Side-chain replacements in a nanobody against a ribosomal subunit interface protein

Our target was a ribosomal subunit interface protein, or possibly one domain of it, and the binder was a nanobody of 116 residues.

Target sequence: MKVQINTDKNIEGSARLESYFAAETEKSLDRFQDKITRVEIHFGDENGEKFSLHDKKCVIEVRPVKLQPITVTEHAESLEKAFSGALAKAKKSLTTTFEKIKEH

Starting nanobody: EVQLVESGGGLVQAGGSLRLSCAASGSTSSYLIMGWYRQAPGKQRVVVASIFKDGLTLYSNSVKGRFTISRDNAKNTVYLQMNSLKPEDTAVYYCWLIDSDGKEYWGQGTQVTVSS

Predicted starting complex, target first:
């Protein structure tokens, strides 16, 4: 599978941060790697909401082989927490999808 | 404010070893990446090694097999064991961290000099 990461910010060291999230994605989704063509990860920051404690956003789009894409979204107080939550949702959706297509 | 304290640099003969350490103080306990960069005189700063929160390591090709990076998450400390040192390893070594929001922190640098 190929992992692509997009951010709304230009920050110093972003190639290293992208390496981190790509490696964590590949590790978490390893058992699906032959069933997924692409994973796209988008980070955002939703400024302007009063009293919001969860202003970081992570959107993950997973493209399984010969199936419709799965898109999940998570908001959290940090990039890591938004990513971890979105990745957990994606993993759960993939597990459900492929358990219906029992593989031996 | 996060403060990075590097130690372990110095002068060493070619073929020798040094161990660098860097501790983060006064900050959060959640660093996604810890690592080391180095800058030789008149050259740009380049990556040496990095280690992820879960222990996954990355090395530049020039140090792979000779250097070992490790971290102690409880102490927010990163280590670089440098073996089989060469004169081309002579540089200022900078500790470098990324927190859970992607913010970078840099140490002040420690000199490593490898004599032939």
């Amino acid at each position: 599978m190929k992992v692509q990461i997009n951010t709304d910010k230009n920050i110093e060291g972003s190639a290293r941060l992208e390496s981190y999230f790509a490696a964590e994605t590949e590790k978490s989704l390893d058992r699906f790697q032959d069933k997924i063509t692409r994973v796209e990860i988008h980070f955002g920051d939703e400024n302007g909401e009063k009293f919001s404690l969860h202003d970081k956003k992570c959107v993950i789009e997973v493209r399984p082989v010969k199936l419709q894409p799965i898109t999940v979204t998570e908001h959290a107080e940090s990039l890591e927490k938004a990513f971890s939550g979105a990745l957990a949702k994606a993993k759960k959706s993939l597990t459900t999808t492929f358990e219906k297509i029992k593989e031996h | 404010e996060v403060q990075l304290v590097e130690s372990g640099g110095g002068l060493v003969q070619a073929g020798g070893s040094l161990r660098l350490s860097c501790a983060a103080s006064g900050s959060t306990s959640s660093y996604l990446i810890m690592g080391w960069y180095r800058q030789a005189p008149g050259k740009q700063r380049v990556v040496v090694a990095s280690i992820f929160k879960d222990g996954l390591t990355l090395y530049s090709n020039s140090v792979k097999g000779r250097f070992t990076i490790s971290r102690d998450n409880a102490k927010n400390t990163v280590y670089l064991q440098m073996n089989s040192l060469k004169p081309e390893d002579t540089a200022v070594y900078y500790c470098w961290l990324i927190d859970s929001d992607g913010k970078e922190y840099w140490g002040q640098g420690t000199q490593v000099t490898v004599s032939s």

Both chains were numbered sequentially, without an antibody numbering scheme. The target site took in a helix around Arg16 to Glu24, the loop before it, neighbouring strands, and a loop-to-helix turn at Glu77 to Glu80. Every structure and outcome here came from a computer model, and none was measured in a laboratory. A script made replacements in the best design so far, which we'll call the parent.

1. We began with p.Leu56Lys in CDR2. The starting nanobody had no reliable pose, so Leu56 had no contacts we could assign. After this replacement, predicted affinity was higher, and the variant became the parent. A pose emerged, but Lys56 only grazed the target's Ala23, too little to explain the gain.

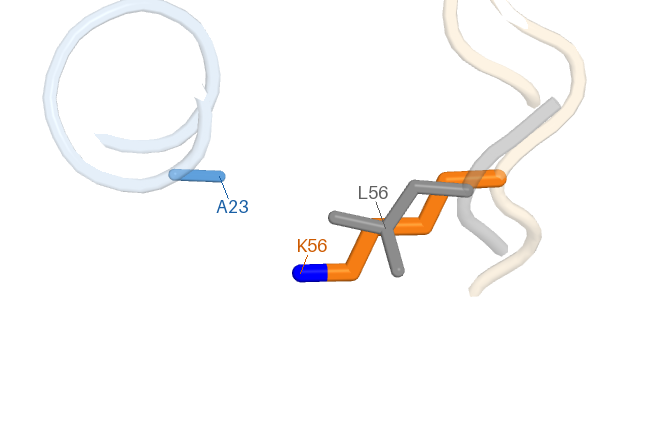
Close-up of p.Leu56Lys near target Ala23, with the old side chain in gray, the new one in orange and the target in blue. The close-ups each come from a single predicted structure, whose polar contacts are dashed; the text counts only contacts that most of the models share.

2. Next came p.Asp54Met/p.Leu58Ile, both in CDR2. Asp54 had formed a salt bridge with target Lys27 but lay near the like-charged Glu24, while Leu58 had no consistent contact. The binder bearing this pair was predicted to engage more tightly and replaced the parent. Met54 packed against the target's Tyr20, Ala23 and Glu24, and Ile58 remained out of contact. Trading repulsion for packing plausibly helped, though neither replacement was tested alone.

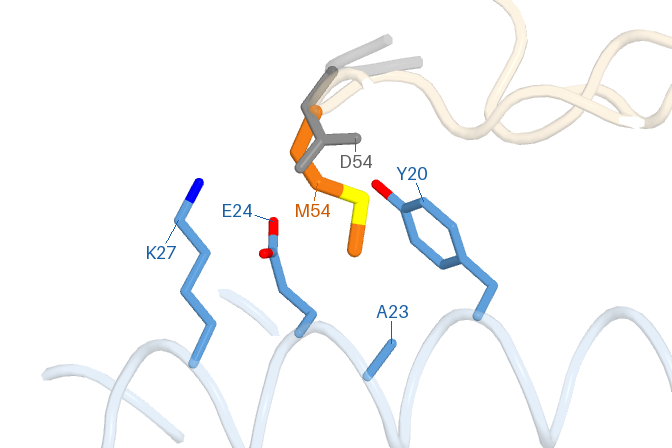
The p.Asp54Met replacement with target Tyr20, Ala23, Glu24 and Lys27.

3. In CDR3, p.Gly102Leu replaced a glycine that had only brushed target Leu17 and Leu79. The result was a gain in predicted affinity, and we carried it forward. Leu102 packed against the target's Lys9, Leu17, Phe21, Phe43 and Leu79, probably covering a largely hydrophobic patch that glycine could not fill. Elsewhere, binder Arg45 paired with target Glu12, and binder Ser50 and Ile58 reached target Arg16. Binder Tyr37, Phe52 and Lys53 lost contacts with Arg16, Ala23 and Tyr20, respectively.

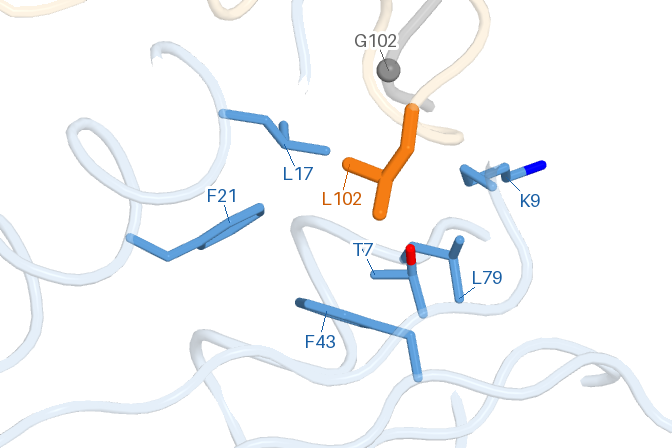
The p.Gly102Leu replacement among target Lys9, Leu17, Phe21, Phe43 and Leu79.

4. In CDR1, p.Thr28Phe changed a residue with no lasting target contact. Relative to the parent, it greatly weakened the modelled association, so Thr28 stayed. Phe28 found no partner either, while binder Arg45 lost target Glu12 and binder Ile58 lost Arg16. The contacts did not explain how this change reached the interface.

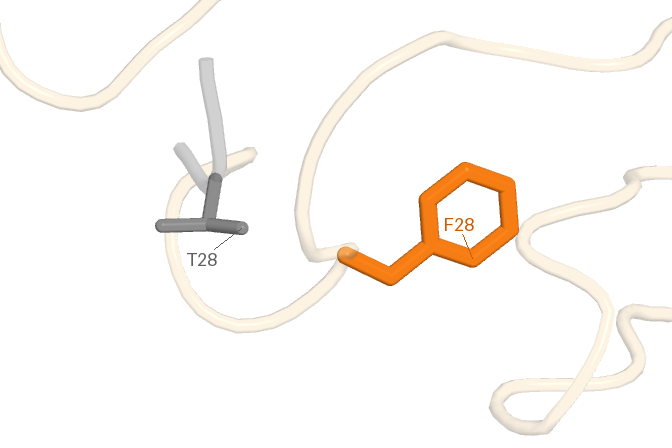
Position 28 in p.Thr28Phe, with the old binder laid onto the new pose and no target residue near enough to draw.

5. With p.Leu32Ile/p.Ile33Trp, two CDR1 neighbours changed together. Leu32 had rested on target Tyr20 and Glu80, and Ile33 on Arg16, Leu17 and Tyr20. Afterwards, predicted affinity was far lower, and the parent stood. No dependable pose remained. Either the shifted branch of isoleucine or the bulk of tryptophan could have spoiled the fit.

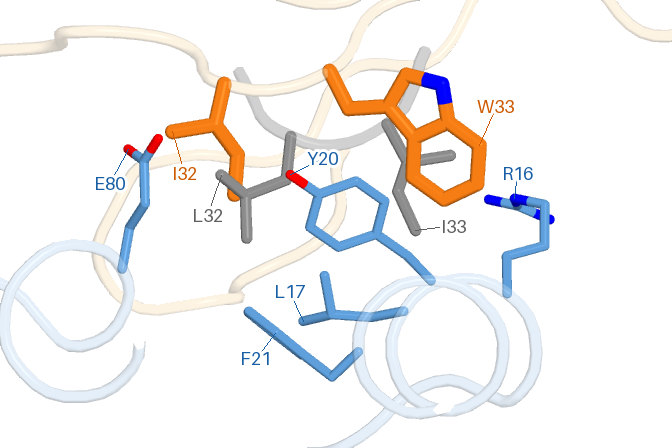
The p.Leu32Ile/p.Ile33Trp pair with target Arg16, Leu17, Tyr20, Phe21 and Glu80.

6. Back in CDR3, p.Trp96Phe altered a ring that had lain against target Gly13 and Arg16. This binder was expected to engage much less tightly and was set aside. Phe96 kept Arg16 but not Gly13. Binder Glu104 also lost its packing on Ile11 and its hydrogen bond to the Gly13 backbone, and Ile58 lost Arg16. Glycine leaves the backbone exposed, and the broader tryptophan ring probably covered it better.

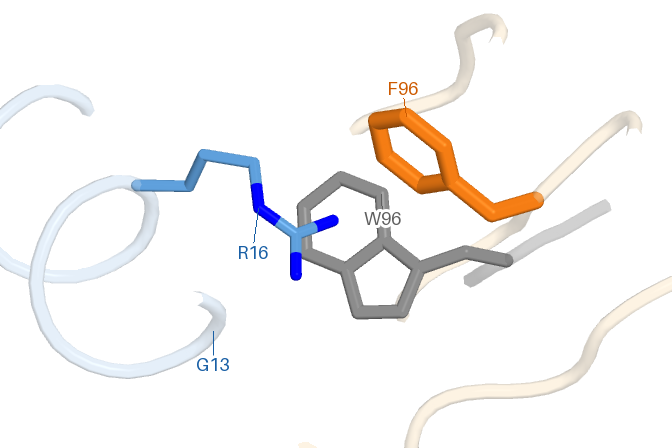
The p.Trp96Phe replacement beside target Gly13 and Arg16.

7. In CDR2, p.Phe52Asp replaced a ring that had packed on target Ser19 and Tyr20. This gave a predicted affinity gain and a new parent. Asp52 still touched Tyr20 and now formed a salt bridge with Arg16, the likely source of the benefit, since a carboxylate complements arginine in both charge and hydrogen bonding. Binder Leu32 gained target Phe21, while binder Ile33 lost Tyr20 and Val47 lost Arg16.

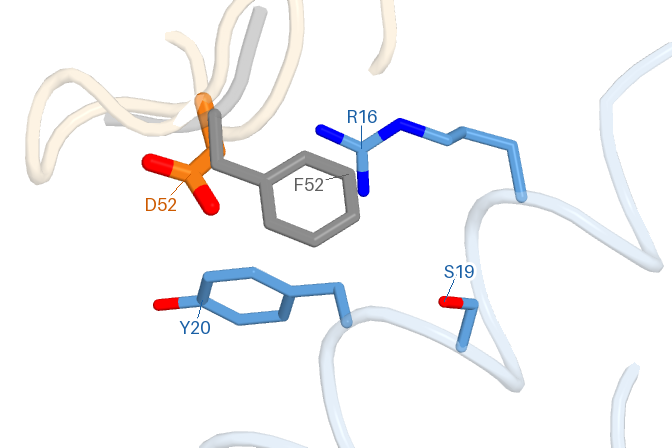
The p.Phe52Asp replacement with target Arg16, Ser19 and Tyr20.

8. Then came p.Leu32Phe, at a leucine that now sat against target Tyr20, Phe21 and Glu80. Compared with the parent, the computed association was far weaker, and Leu32 was kept. The model could not settle on a pose. Hydrophobicity alone was apparently not enough, and a rigid ring may have fitted poorly beside the target's own rings.

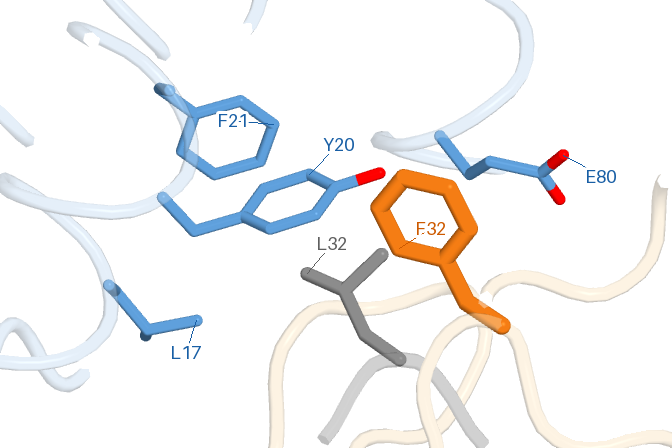
The p.Leu32Phe replacement near target Leu17, Tyr20, Phe21 and Glu80.

9. In CDR3, p.Ile98Leu swapped in an isomer where isoleucine had packed on target Gly13 and Leu17. After the swap, predicted affinity was much lower, so the parent stayed. Leu98 held only Leu17. Binder Ile33 exchanged Leu17 for Tyr20, and Asp52 lost its salt bridge to Arg16. Moving the branch point seemed enough to disturb the surrounding fit.

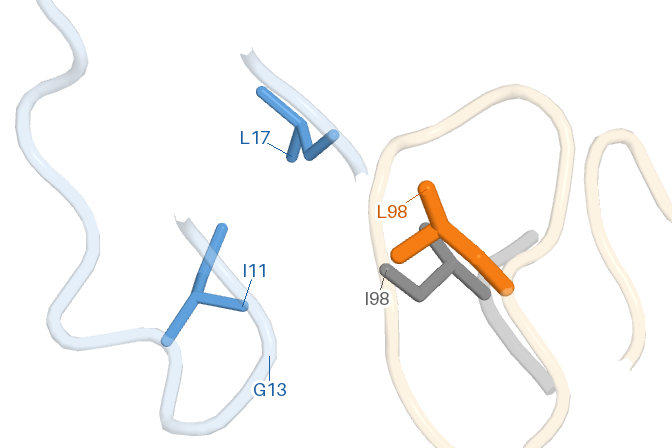
The p.Ile98Leu replacement with target Ile11, Gly13 and Leu17.

10. With p.Leu32Tyr, we returned to the leucine touching target Tyr20, Phe21 and Glu80. The tyrosine variant was predicted to hold far less tightly and was dropped. The pose shifted, and Tyr32 kept Phe21 and Glu80 but lost Tyr20. Binder Ile33 moved from Arg16 and Leu17 to Tyr20, and Ser50 lost its hydrogen bond to Arg16. New contacts from binder Tyr37 to Arg16 and binder Lys56 to Glu24 did not compensate. Again, a ring seemed the wrong shape.

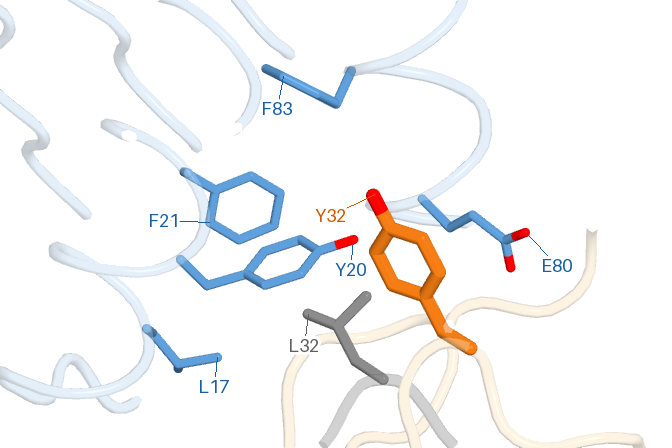
The p.Leu32Tyr replacement with target Leu17, Tyr20, Phe21, Glu80 and Phe83.

11. In CDR2, p.Ile58Trp enlarged a side chain that had leaned on target Arg16. The outcome was a loss of predicted affinity, and Ile58 remained. Trp58 still packed on Arg16, but binder Asp52 lost its salt bridge there and Leu32 lost Phe21. The larger ring may have unsettled the arrangement around the arginine.

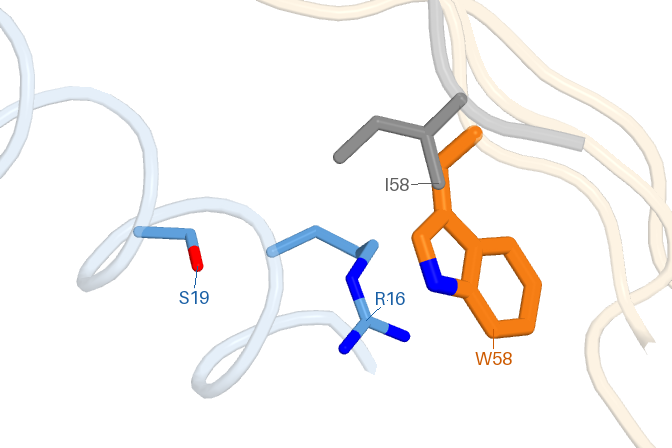
The p.Ile58Trp replacement beside target Arg16 and Ser19.

12. The CDR1 pair p.Leu32Phe/p.Ile33Phe changed the leucine on target Tyr20, Phe21 and Glu80 and the isoleucine on Arg16 and Leu17. Relative to the parent, it sharply weakened the modelled association and was not kept. No convincing pose was found. Phe32 alone had done the same, so we learned little about Phe33 except that it offered no rescue.

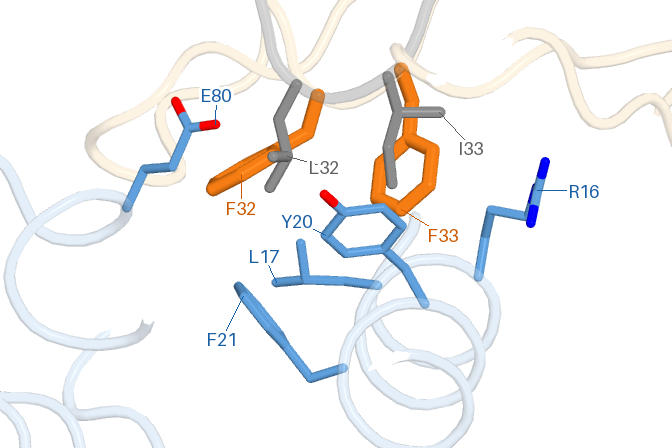
The p.Leu32Phe/p.Ile33Phe pair with target Arg16, Leu17, Tyr20, Phe21 and Glu80.

13. Next, p.Leu32Lys put a positive charge where leucine had met target Tyr20, Phe21 and Glu80. After this change, expected affinity was far lower, and the parent was retained. There was no reliable pose. Lysine might in principle have paired with Glu80, but leucine's compact nonpolar packing apparently mattered more.

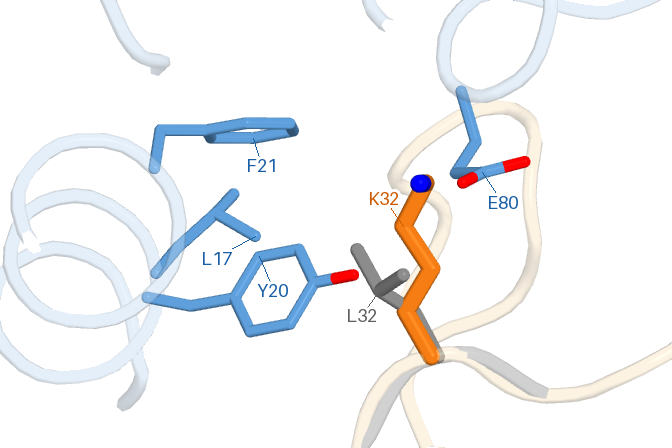
The p.Leu32Lys variant laid onto the parent's pose, near target Leu17, Tyr20, Phe21 and Glu80.

14. The pair p.Asp52Phe/p.Ser100Asn spanned CDR2 and CDR3. Asp52 had bridged to target Arg16 and touched Tyr20, while Ser100 had made backbone-to-backbone hydrogen bonds with Leu79 and Glu80. The binder bearing both was predicted to engage far less tightly and was discarded. It had no settled pose. Restoring Phe52 removed the charge partner of Arg16, but variant 3 had held a pose with Phe52 and differed from this one only at position 100. That implicated Asn100 too, perhaps through an altered loop conformation.

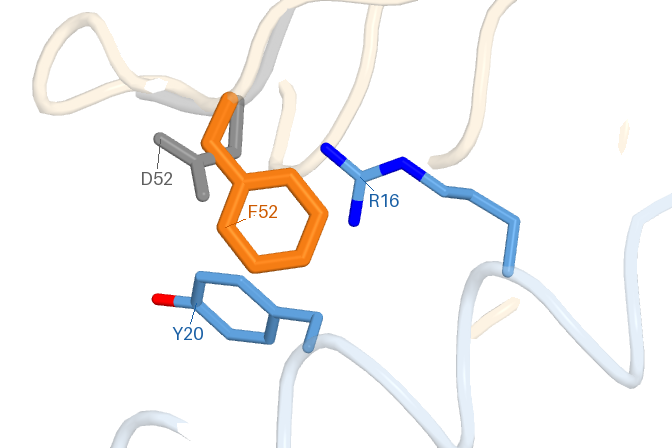
The p.Asp52Phe replacement with target Arg16 and Tyr20, the variant laid onto the parent's pose.

15. With p.Ile58Asp, an acid replaced the isoleucine packed against target Arg16. Predicted affinity fell, and the parent was unchanged. Asp58 scarcely reached Arg16, and binder Asp52 lost its salt bridge. Binder Ile98 also lost Leu17, although Ile33 gained Tyr20. Taken with the tryptophan result, this suggested that a medium-sized nonpolar side chain best supported the arginine's pairing.

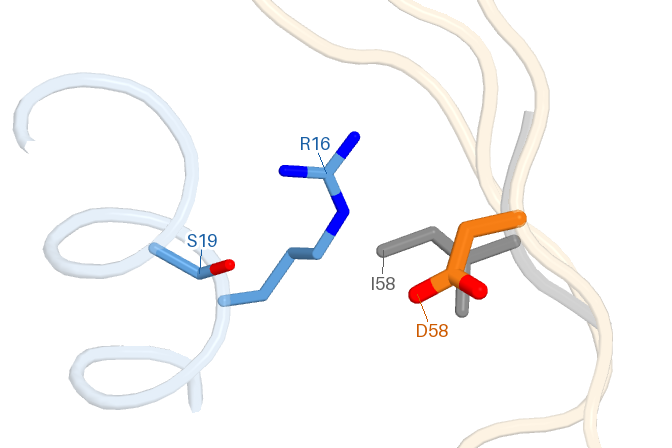
The p.Ile58Asp replacement beside target Arg16 and Ser19.

16. In CDR3, p.Ser100Gln changed the residue whose backbone had bonded to that of target Leu79 and Glu80. It left the modelled association about the same, so the parent stayed. Gln100 preserved those bonds and added packing on Ser78, while binder Ile33 gained Tyr20. Main-chain bonding probably mattered most here, which would allow any side chain that left the loop's shape intact.

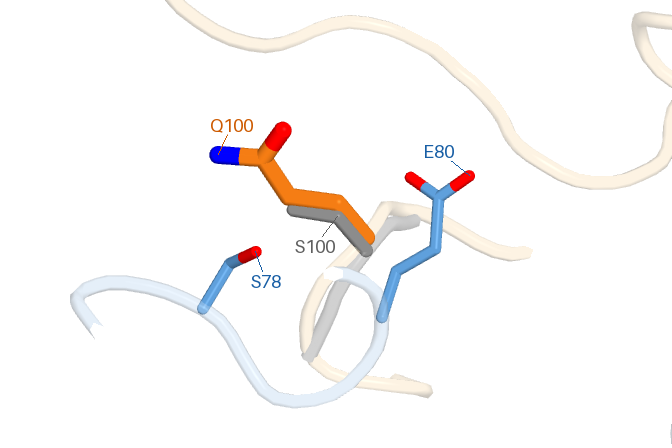
The p.Ser100Gln replacement with target Ser78 and Glu80.

17. With p.Leu32Gln, a neutral amide replaced the leucine against target Tyr20, Phe21 and Glu80. Afterwards, computed affinity was far lower, and we kept leucine. No trustworthy pose emerged. Glutamine is close to leucine in size, so this position seemed to need nonpolar character as well as the right shape.

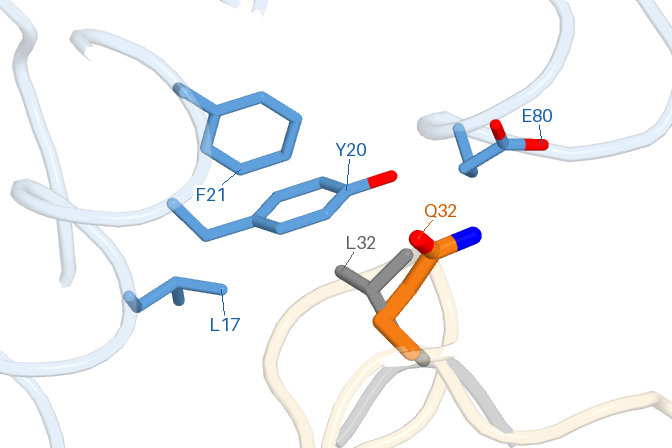
The p.Leu32Gln variant laid onto the parent's pose, near target Leu17, Tyr20, Phe21 and Glu80.

18. In CDR3, p.Asp101Lys reversed the charge of a residue that had packed on target Ser78 and hydrogen-bonded to the Leu79 backbone. This binder was predicted to engage much less tightly and was not carried forward. The model could not place it with confidence. Aspartate can accept hydrogen bonds from backbone amides at the start of a helix, which lysine's side chain cannot, and the target's nearby Lys56 may have added repulsion.

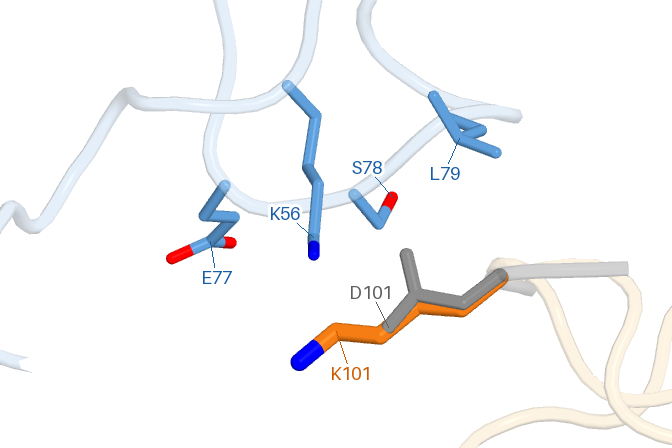
The p.Asp101Lys variant laid onto the parent's pose, near target Lys56, Glu77, Ser78 and Leu79.

The best design overall was variant 7, carrying p.Phe52Asp/p.Asp54Met/p.Leu56Lys/p.Leu58Ile/p.Gly102Leu. Its predicted binding was far better than that of the starting nanobody, with moderate confidence in the interface.

Final nanobody: EVQLVESGGGLVQAGGSLRLSCAASGSTSSYLIMGWYRQAPGKQRVVVASIDKMGKTIYSNSVKGRFTISRDNAKNTVYLQMNSLKPEDTAVYYCWLIDSDLKEYWGQGTQVTVSS

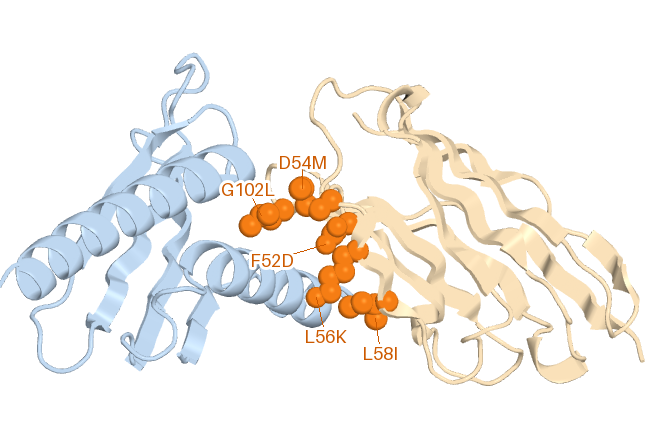
The whole final complex, with the target in pale blue, the binder in pale orange and the side chains that differ from the start as orange spheres.

So what did this target want from a binder? The predictions favored closely fitted nonpolar side chains: binder Leu102 on the target's Leu17, Phe21, Phe43 and Leu79, Leu32 against Tyr20, Phe21 and Glu80, and Ile33 against Arg16 and Leu17. Binder Trp96 and Ile98 covered target Gly13, which phenylalanine and leucine, respectively, did not. Around target Arg16, the model favored an acid at binder position 52, alongside a hydrogen bond from Ser50 and packing from Ile58.

Polar contacts held the edges. Binder Ser100 and Asp101 bonded to the target backbone around Leu79, and binder Lys53 paired with Glu80. Binder Glu104 bonded to the backbone of target Glu12 and Gly13, with Trp106 packed on Glu12. The binder's Met54 and Lys56 arrived with predicted gains but were not among the final contacts.

The predictions argued against rings or polar groups at binder position 32, tryptophan or aspartate at 58, lysine at 101, phenylalanine at 28 and probably asparagine at 100. Above all, they favored keeping the precise shapes at positions 32, 96 and 98, where even conservative replacements were costly.